Student: The target is a DUF4440 domain-containing protein from Mycobacteroides: MTTSEYRPATTAEGHPAAWASAFNTLDPDNTDKFNSEDTIFIPEPGYVLKGPGPLRAAMQEFMNLGLPIQERIRHVYESNGIALVIVDWKVEGEANGEYVSLSGTGADVIQRGSDGRWRYLIDNPFGTA

The starting binder is a nanobody, numbered sequentially along its chain: QVQLVESGGGLVQAGGSLRLSCAASGLDISYRPTGWFRQAPGKEREFVAAINLRGDTKYADSVKGRFTISRDNSKNTQYLQMNSLKPEDTAVYYCAASLGYDMDRRGQYAYWGQGTQVTVSS

This is the structural model for those sequences.
Amino acid sequence: MTTSEYRPATTAEGHPAAWASAFNTLDPDNTDKFNSEDTIFIPEPGYVLKGPGPLRAAMQEFMNLGLPIQERIRHVYESNGIALVIVDWKVEGEANGEYVSLSGTGADVIQRGSDGRWRYLIDNPFGTA
Amino acid sequence: QVQLVESGGGLVQAGGSLRLSCAASGLDISYRPTGWFRQAPGKEREFVAAINLRGDTKYADSVKGRFTISRDNSKNTQYLQMNSLKPEDTAVYYCAASLGYDMDRRGQYAYWGQGTQVTVSS
């Protein structure tokens, strides 16, 4: 059961921190709240993943590491209920006896819903690649 | 629970061929780059080959033209066809799955098999 603590942010600028808090619970029910039926995920440059099943499965694979995400916002550019978010992120540490070091600069598009909450339209964690 | 299980290793004479298989469970390889690394005694684990979601492949220079990576997504399995084997190819071969996009960067590979021994005799 998810709690109201992991609701999408009411500002575009608040979206990265709200999402990271949800990710760091390691429960995909919490990050699913940050997607809509229109959300796409870009797991690598040039490849598009769609649909709540595949998006949840992809997120679960990151969460299975048991490692937290760290984020640093570079820019948030908002116009007419749409925002471009440029964010540096890192997931690193020991998982399954191996040191894992994942990082990237996301180029995400988020959209304000009718409930005033910001959700991913395009989740693009390697967007500057 | 993620598992990657290699098979197909063994002893072969120089010039021979082997085909390695890696069956995955607990993750879907069609959503992730996957690859092969190898480790000879006393050496660091090194990149051999990888394939990404779009079907692009990358090979270490030492194996280009001799090794071919492929996948069967319906079986959740990747393969490494190794031809024209040399004694220098002797190593433990590891199947791995990446959560990044950079196909030859070891730190982006989050899931690893236990390895299968390949020994090439002269």
């Amino acid at each position: 059961m998810t709690t109201s603590e992991y609701r999408p942010a009411t500002t575009a600028e608040g979206h990265p921190a709200a999402w990271a808090s949800a990710f760091n619970t390691l429960d995909p029910d919490n990050t699913d709240k940050f997607n809509s039926e229109d959300t796409i995920f870009i797991p690598e440059p040039g490849y598009v993943l769609k649909g709540p099943g595949p998006l949840r499965a992809a997120m679960q694979e990151f969460m299975n590491l048991g490692l937290p995400i760290q984020e640093r916002i570079r820019h948030v550019y908002e116009s007419n209920g749409i925002a471009l978010v440029i964010v540096d992120w890192k997931v690193e540490g020991e998982a399954n006896g191996e040191y894992v070091s994942l990082s990237g600069t996301g180029a995400d598009v988020i959209q304000r819903g009718s409930d005033g909450r910001w959700r991913y339209l395009i989740d693009n964690p390697f967007g500057t690649a | 629970q993620v598992q990657l299980v290699e098979s197909g290793g063994g002893l072969v004479q120089a010039g021979g061929s082997l085909r390695l298989s890696c069956a995955a469970s607990g993750l879907d390889i069609s959503y992730r780059p996957t690859g092969w690394f190898r480790q000879a005694p006393g050496k660091e684990r090194e990149f051999v080959a990888a394939i990404n979601l779009r079907g692009d492949t990358k090979y270490a220079d030492s194996v280009k033209g001799r090794f071919t990576i492929s996948r069967d997504n319906s079986k959740n399995t990747q393969y490494l066809q190794m031809n024209s084997l040399k004694p220098e190819d002797t190593a433990v071969y590891y199947c791995a799955a990446s959560l990044g996009y950079d196909m030859d960067r070891r730190g982006q590979y989050a899931y690893w098999g236990q390895g299968t021994q390949v020994t090439v005799s002269s």

How does it sit?

Tutor: All structures and outcomes here are predicted, with no binding measurements behind them. CDR1 lies against a target helix, where binder Arg32 forms a salt bridge with Glu61. CDR2 meets the target loop from Pro43 to Tyr47. In CDR3, Leu99 rests on target Glu61, Phe62, Leu65 and Leu102, while Gly107 pairs backbones with target Ser101. Framework Arg45 and Trp112 contact target Glu98. This design is our first baseline.

Student: Where does the CDR2 replacement Arg54Ser stand against it?

Tutor: Level in predicted binding, so the baseline stays. Serine gives up arginine's packing on target Gly46 and Tyr47 and its hydrogen bond to the Pro45 backbone. It keeps the backbone bond to target Glu44 and adds a side-chain bond there, perhaps compensating.

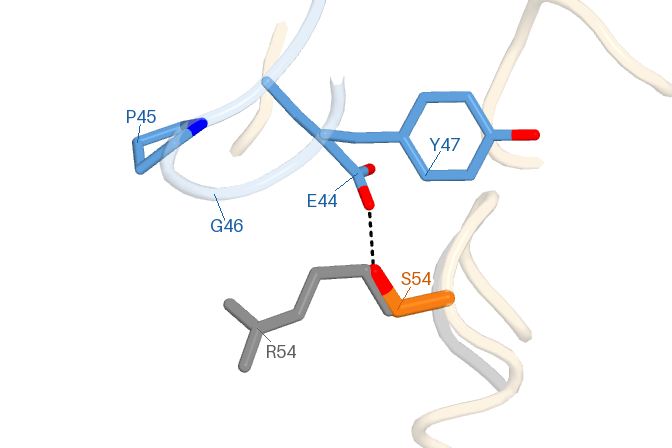
Binder Arg54Ser beside target Glu44 to Tyr47, with the old side chain gray, the new one orange and target residues blue. These views use one predicted model apiece and draw its polar contacts as dashes; only those that persist from model to model count as bonds in the text.

Student: I claim that Arg32Ser, Leu53Val and Arg106Lys together improve binding. Do you agree?

Tutor: No, the variant is predicted to bind far worse. Ser32 keeps only a hydrogen bond to target Glu61, Val53 loses target Pro43 and the backbone bond to Glu44, and Lys106 drops the salt bridge to target Glu98. All three CDRs lose contacts, so blame cannot be assigned.

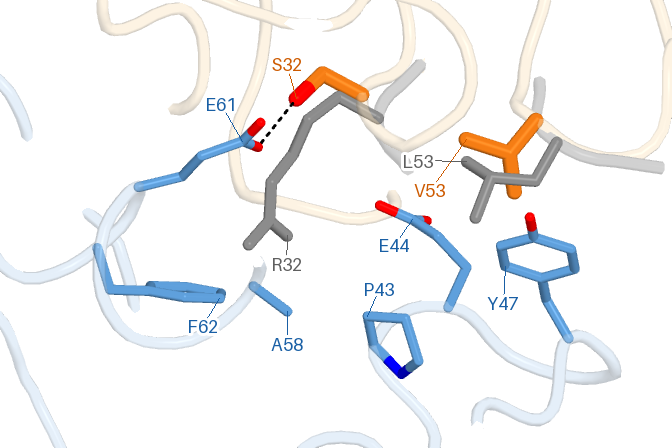
Leu53Val and Arg32Ser near target Glu44, Tyr47, Glu61 and Phe62.

Student: Does Gln108Met, in CDR3, improve binding?

Tutor: No, predicted binding is worse. Both side chains lie against target Leu102, so the contacts leave this unexplained. A hydrophobic neighbor does not guarantee that a greasier residue helps.

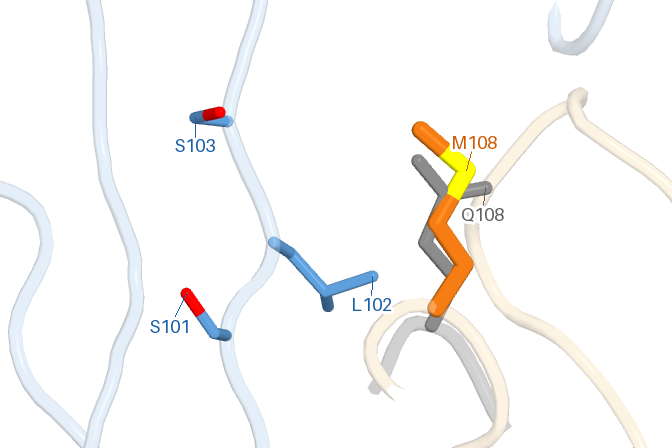
Gln108Met beside target Ser101, Leu102 and Ser103.

Student: Is binding lower or higher after Arg32Tyr?

Tutor: Essentially the same in the prediction, and the baseline stands. Tyrosine hydrogen-bonds to and leans on target Glu61, but loses the salt bridge and the contacts with target Ala58 and Phe62. Binder Tyr31 picks up Ala58, while Asp28 loses its backbone bond to Glu61.

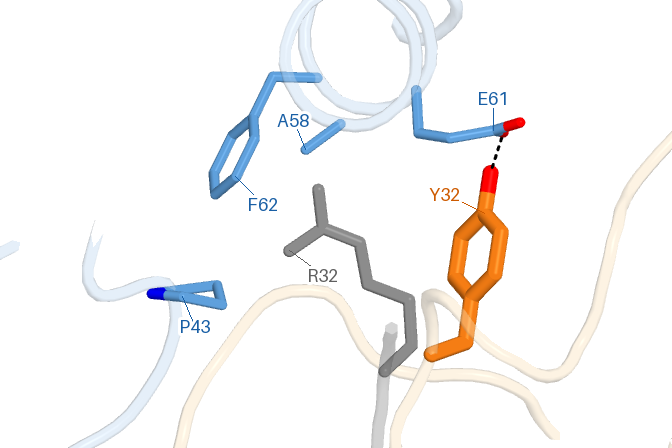
Arg32Tyr near target Pro43, Ala58, Glu61 and Phe62.

Student: Tell me plainly whether Gly100Leu helps or harms.

Tutor: It harms predicted binding greatly, and no reliable binding arrangement emerges. This CDR3 glycine only grazes target Leu102 and Phe126. There may be no room for a large side chain, or the loop may need glycine's backbone freedom.

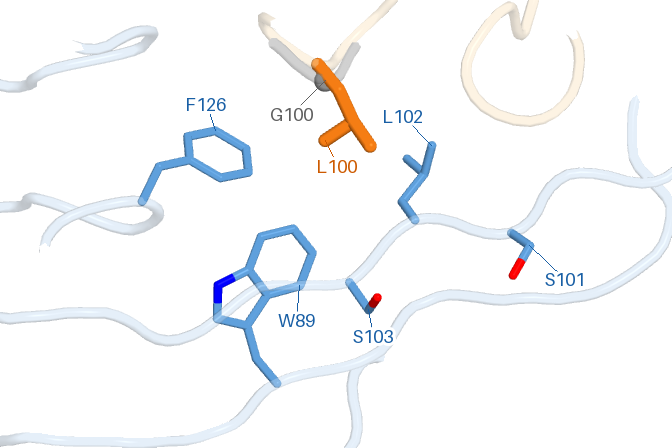
Gly100Leu near target Trp89, Leu102 and Phe126.

Student: How does Asn52Leu compare with the baseline?

Tutor: Level, as modelled, so it is not kept. Either CDR2 residue rests against target Glu44, suggesting that this contact does not need asparagine's amide. Binder Ala110 loses touch with target Val100 at no evident cost.

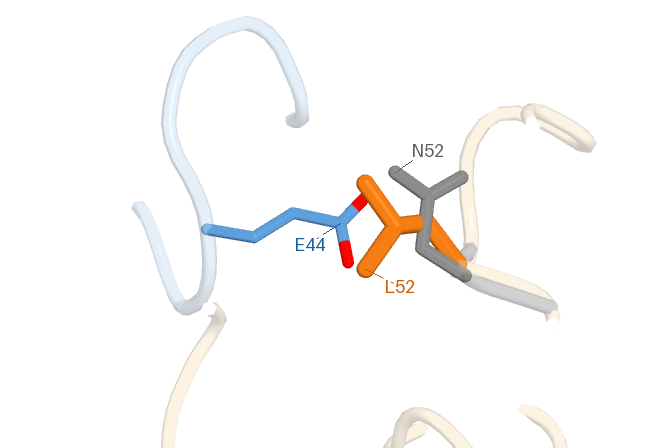
Asn52Leu beside target Glu44.

Student: Suppose I say Arg106Tyr makes a better binder?

Tutor: I disagree; predicted binding is about equal, and arginine stays. Its salt bridge from CDR3 to target Glu98 becomes a hydrogen bond, so a positive charge seems optional here.

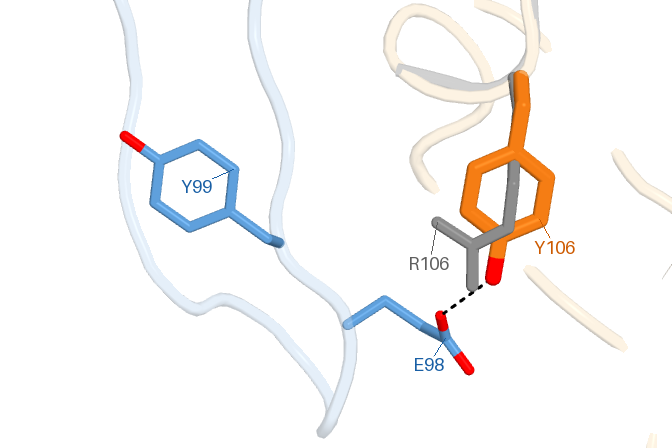
Arg106Tyr beside target Glu98 and Tyr99.

Student: Do Tyr31Arg, Leu99His and Tyr101Phe together improve binding?

Tutor: No, predicted binding falls sharply, with no trustworthy placement. Tyr31 covered target Leu49, Pro54 and Ala57, Leu99 sat in the hydrophobic patch around target Phe62, and Tyr101 reached target Pro45 and Phe126. Putting polar groups on the first two surfaces is a plausible cause, but no replacement is isolated.

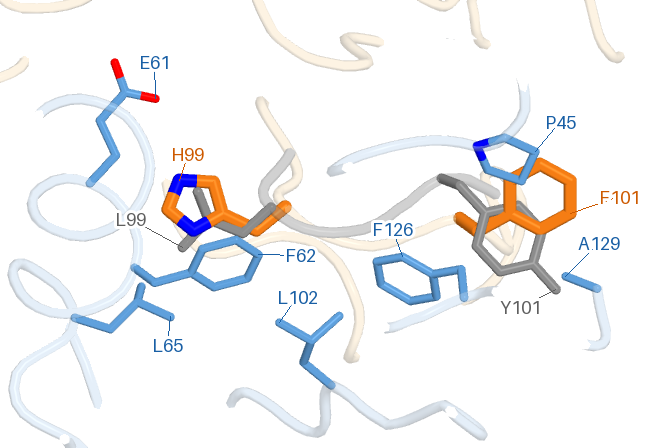
Leu99His and Tyr101Phe near target Pro45, Phe62, Leu65, Leu102 and Phe126.

Student: Is binding lower or higher with Asp28Thr, Gly107Ser and Gln108Glu?

Tutor: Higher in the prediction, and all three enter the baseline. Thr28 keeps the backbone bond to target Glu61, Ser107 the pairing with target Ser101, and Glu108 the contact with target Leu102. These unchanged contacts do not explain the gain. Removing a negative charge near Glu61 might help, but the credit belongs to the set.

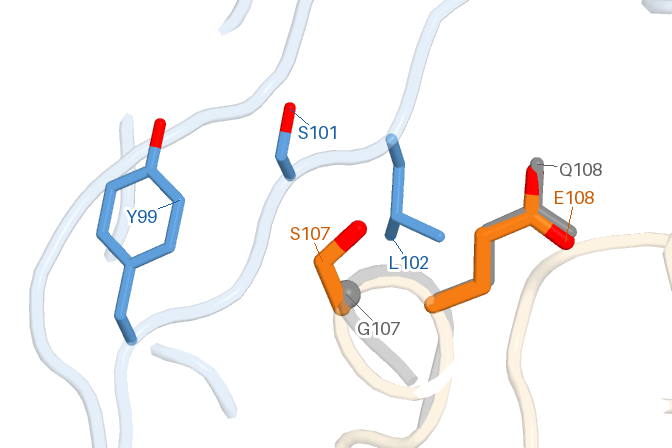
Gly107Ser and Gln108Glu beside target Tyr99, Ser101 and Leu102.

Student: Do Tyr31Val, Leu53Tyr and Leu99Glu help or harm?

Tutor: They harm predicted binding severely, leaving the binder's position uncertain. Valine shrinks the side chain covering target Leu49, tyrosine adds bulk by target Glu44 and Tyr47, and glutamate brings charge to the hydrophobic patch, next to target Glu61. Any of these could be responsible.

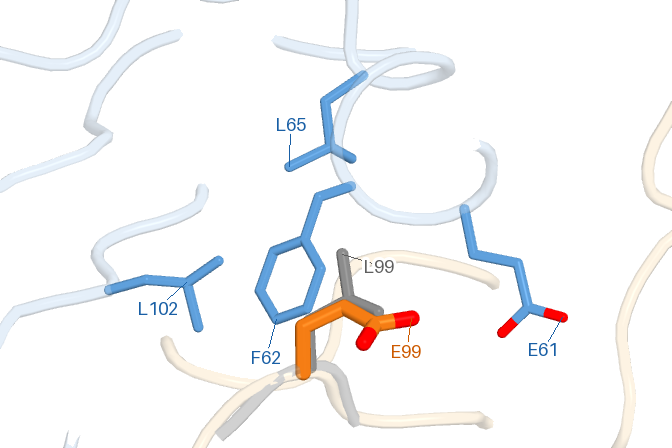
Leu99Glu, laid onto the baseline's pose, near target Glu61, Phe62, Leu65 and Leu102.

Student: Where does Arg54Gly stand?

Tutor: Level with the baseline in predicted binding, so arginine remains. Glycine gives up the hydrogen bonds to target Glu44 and Pro45 and merely brushes Glu44 and Tyr47. Together with the serine result, this suggests that the side chain contributes little overall.

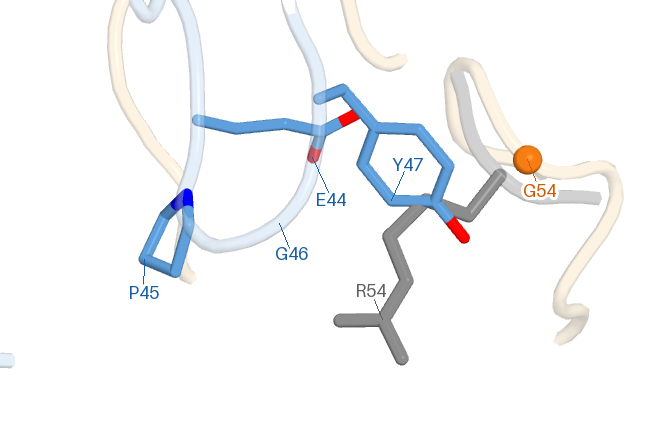
Arg54Gly beside target Glu44, Pro45, Gly46 and Tyr47.

Student: My claim is that Tyr101Thr binds better. Agree or disagree?

Tutor: Agree, it is predicted to, and it becomes the baseline. Threonine still touches target Pro45 and Phe126 but releases Glu44 and Ala129. Binder Tyr31 trades target Pro54 for Pro43, Tyr47 and a hydrogen bond to Glu61, while binder Arg32 and Asn52 lose some packing. The smaller CDR3 residue may let CDR1 settle more favorably.

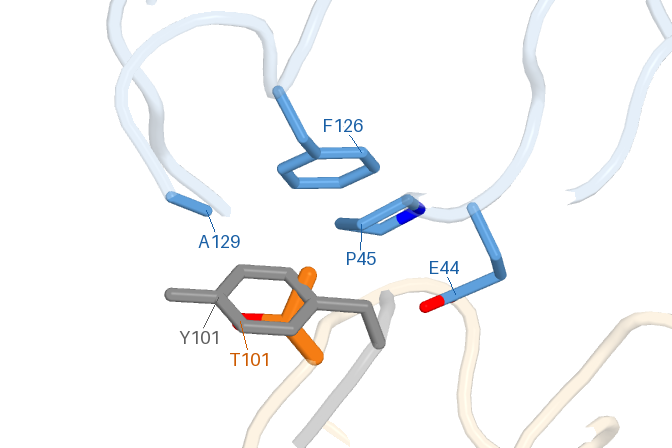
Tyr101Thr near target Glu44, Pro45, Phe126 and Ala129.

Student: Does binding improve with Thr101Pro, Asp102Ser and Arg105Lys?

Tutor: No, it is predicted to be much worse. Proline keeps target Phe126 but loses Pro45, and binder Tyr31 forfeits its new contacts. Positions 102 and 105 make no lasting contact with the target before or after, yet could shape CDR3, so proline cannot take sole blame.

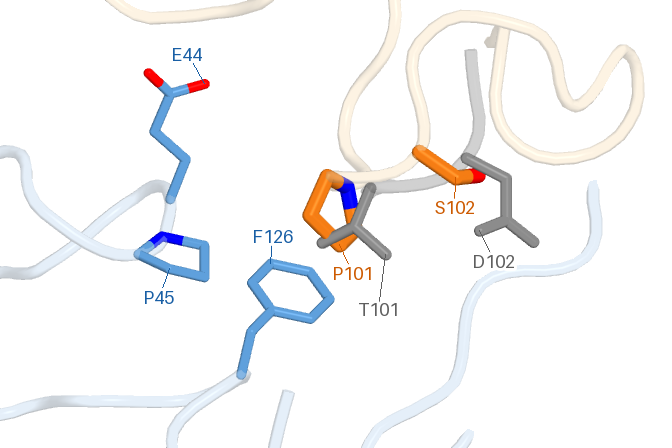
Thr101Pro and Asp102Ser near target Glu44, Pro45 and Phe126.

Student: Lower or higher after Gly100Arg?

Tutor: Far lower in the prediction, with no dependable pose. Glycine just skims target Glu44, Leu102 and Phe126. Arginine could in principle pair with that glutamate, but it fares like leucine, which points to size or backbone shape as the problem.

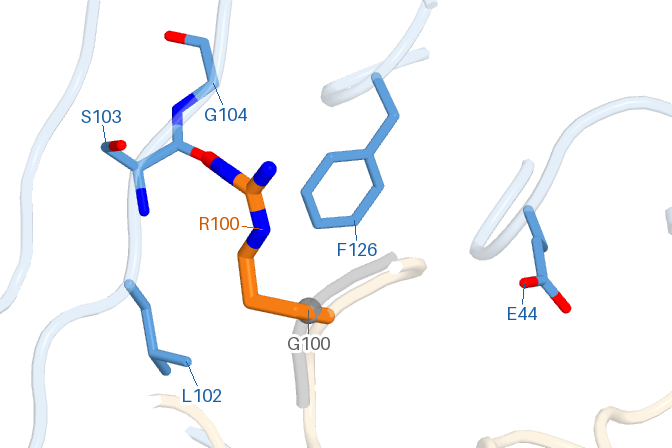
Gly100Arg near target Glu44, Leu102, Gly104 and Phe126.

Student: Does Arg32Tyr help or harm on the present baseline?

Tutor: It harms predicted binding greatly. The salt bridge to target Glu61 again gives way to a hydrogen bond and packing. Now, though, binder Tyr31 loses target Pro43 and its bond to Glu61, contacts it lacked at the start, and Ala110 loses target Val100. A once neutral replacement apparently disrupts the newer arrangement.

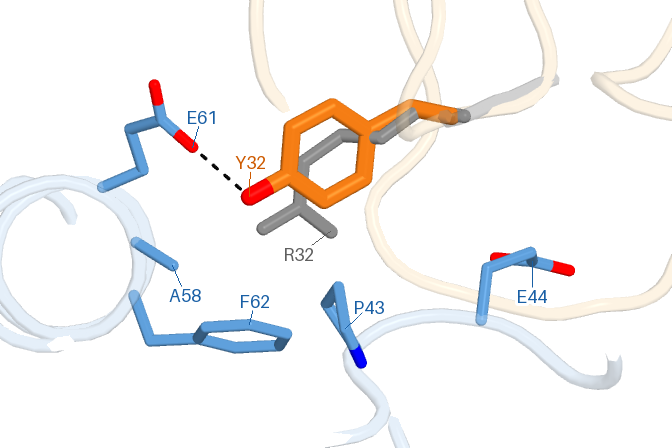
Arg32Tyr near target Pro43, Glu44, Ala58, Glu61 and Phe62.

Student: How does Leu53Ser compare?

Tutor: Ahead in predicted binding, making it the new baseline. Leucine by now touches only target Tyr47. Serine keeps that contact and hydrogen-bonds to target Glu44 through both backbone and side chain; a small hydroxyl donor plausibly suits that acidic residue. Binder Asn52 regains Glu44 and Tyr31 gains target Ala58, although Arg106 loses its salt bridge and Tyr111 leaves target Leu65.

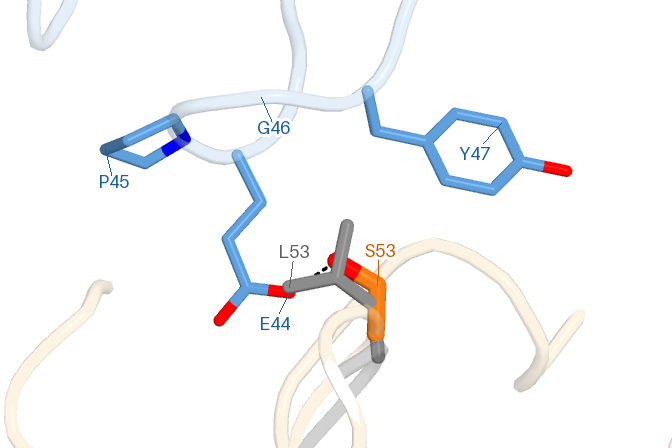
Leu53Ser beside target Glu44, Pro45, Gly46 and Tyr47.

Student: I propose that Ser30Ile, Thr101Glu and Tyr109Pro improve binding. Agreed?

Tutor: No, predicted binding is far worse, and no convincing complex forms. Ser30 and Tyr109 scarcely reached target Tyr47 and Val100, respectively, while Thr101 rested on target Pro45 and Phe126. Glutamate might be repelled by target Glu44, or proline might distort CDR3, but the effects cannot be separated.

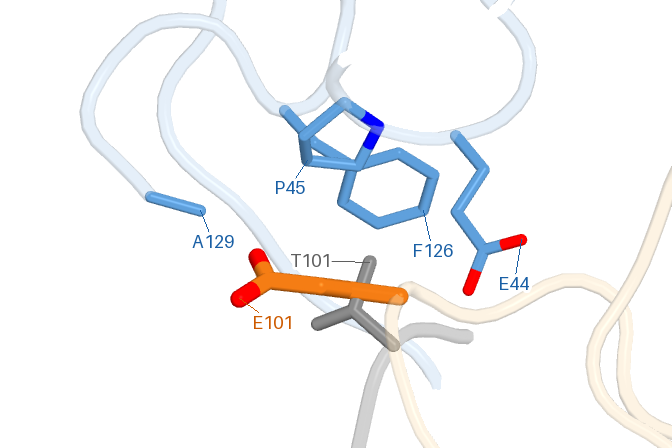
Thr101Glu, laid onto the baseline's pose, near target Glu44, Pro45, Phe126 and Ala129.

Student: With Ser53 in place, does Arg32Tyr improve binding?

Tutor: No, it is predicted to bind worse. Tyrosine swaps the salt bridge for a hydrogen bond to target Glu61 and packing on Glu61 and Phe62. Binder Thr28, Arg54 and Tyr111 gain contacts, but Tyr31 again loses target Pro43 and its bond to Glu61, which may outweigh them.

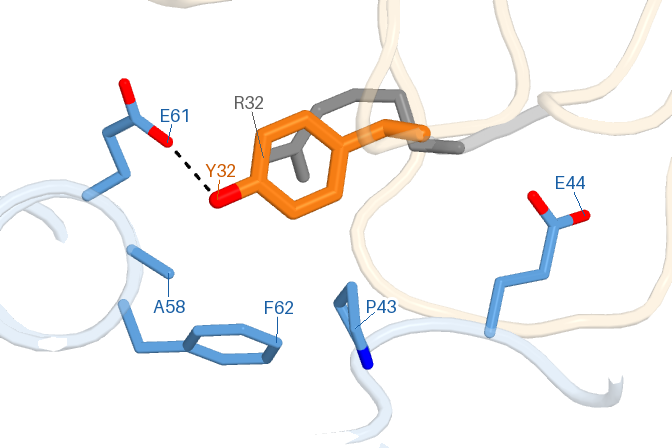
Arg32Tyr in the Ser53 design, near target Pro43, Glu44, Ala58, Glu61 and Phe62.

Student: Which design is best overall?

Tutor: The one carrying Asp28Thr, Leu53Ser, Tyr101Thr, Gly107Ser and Gln108Glu. It is predicted to bind far better than the start, with a confidently modelled interface.

Its sequence is: QVQLVESGGGLVQAGGSLRLSCAASGLTISYRPTGWFRQAPGKEREFVAAINSRGDTKYADSVKGRFTISRDNSKNTQYLQMNSLKPEDTAVYYCAASLGTDMDRRSEYAYWGQGTQVTVSS

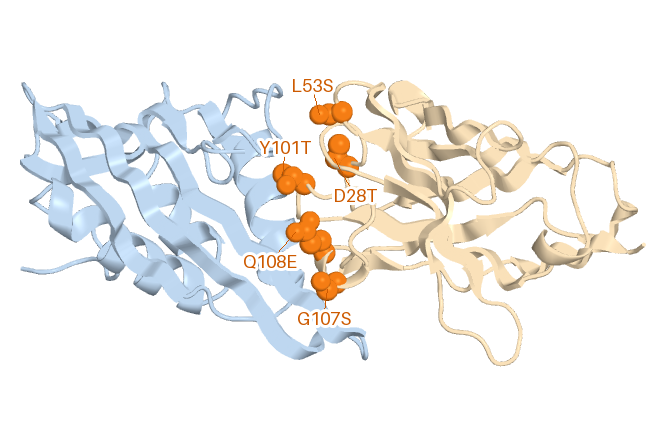
The final complex, with the target pale blue, the binder pale orange and side chains that differ from the start as orange spheres.

Student: What does this target want from a binder?

Tutor: The predictions favor surrounding target Glu61 with partners: binder Arg32 for a salt bridge, Tyr31 for a hydrogen bond, and the backbone of residue 28. Tyr31 also covers target Pro43, Tyr47 and Leu49. At the target's Glu44–Pro45 loop, they favor small hydroxyl-bearing residues, Ser53 for hydrogen bonding and Thr101 for compact packing.

Binder Leu99 fills the hydrophobic patch of target Phe62, Leu65 and Leu102, though it was never changed alone. Residue 107 pairs backbones with target Ser101, and Ser107 and Glu108 are supported only as a set with Thr28. Positions 52, 54 and 106 tolerate the single replacements tried.

The predictions argue against large side chains at binder Gly100, methionine at 108, and tyrosine at 32 once Thr101 is present. Less certainly, since the evidence comes from combined replacements, they also disfavor polar residues at 99 and proline or glutamate at 101.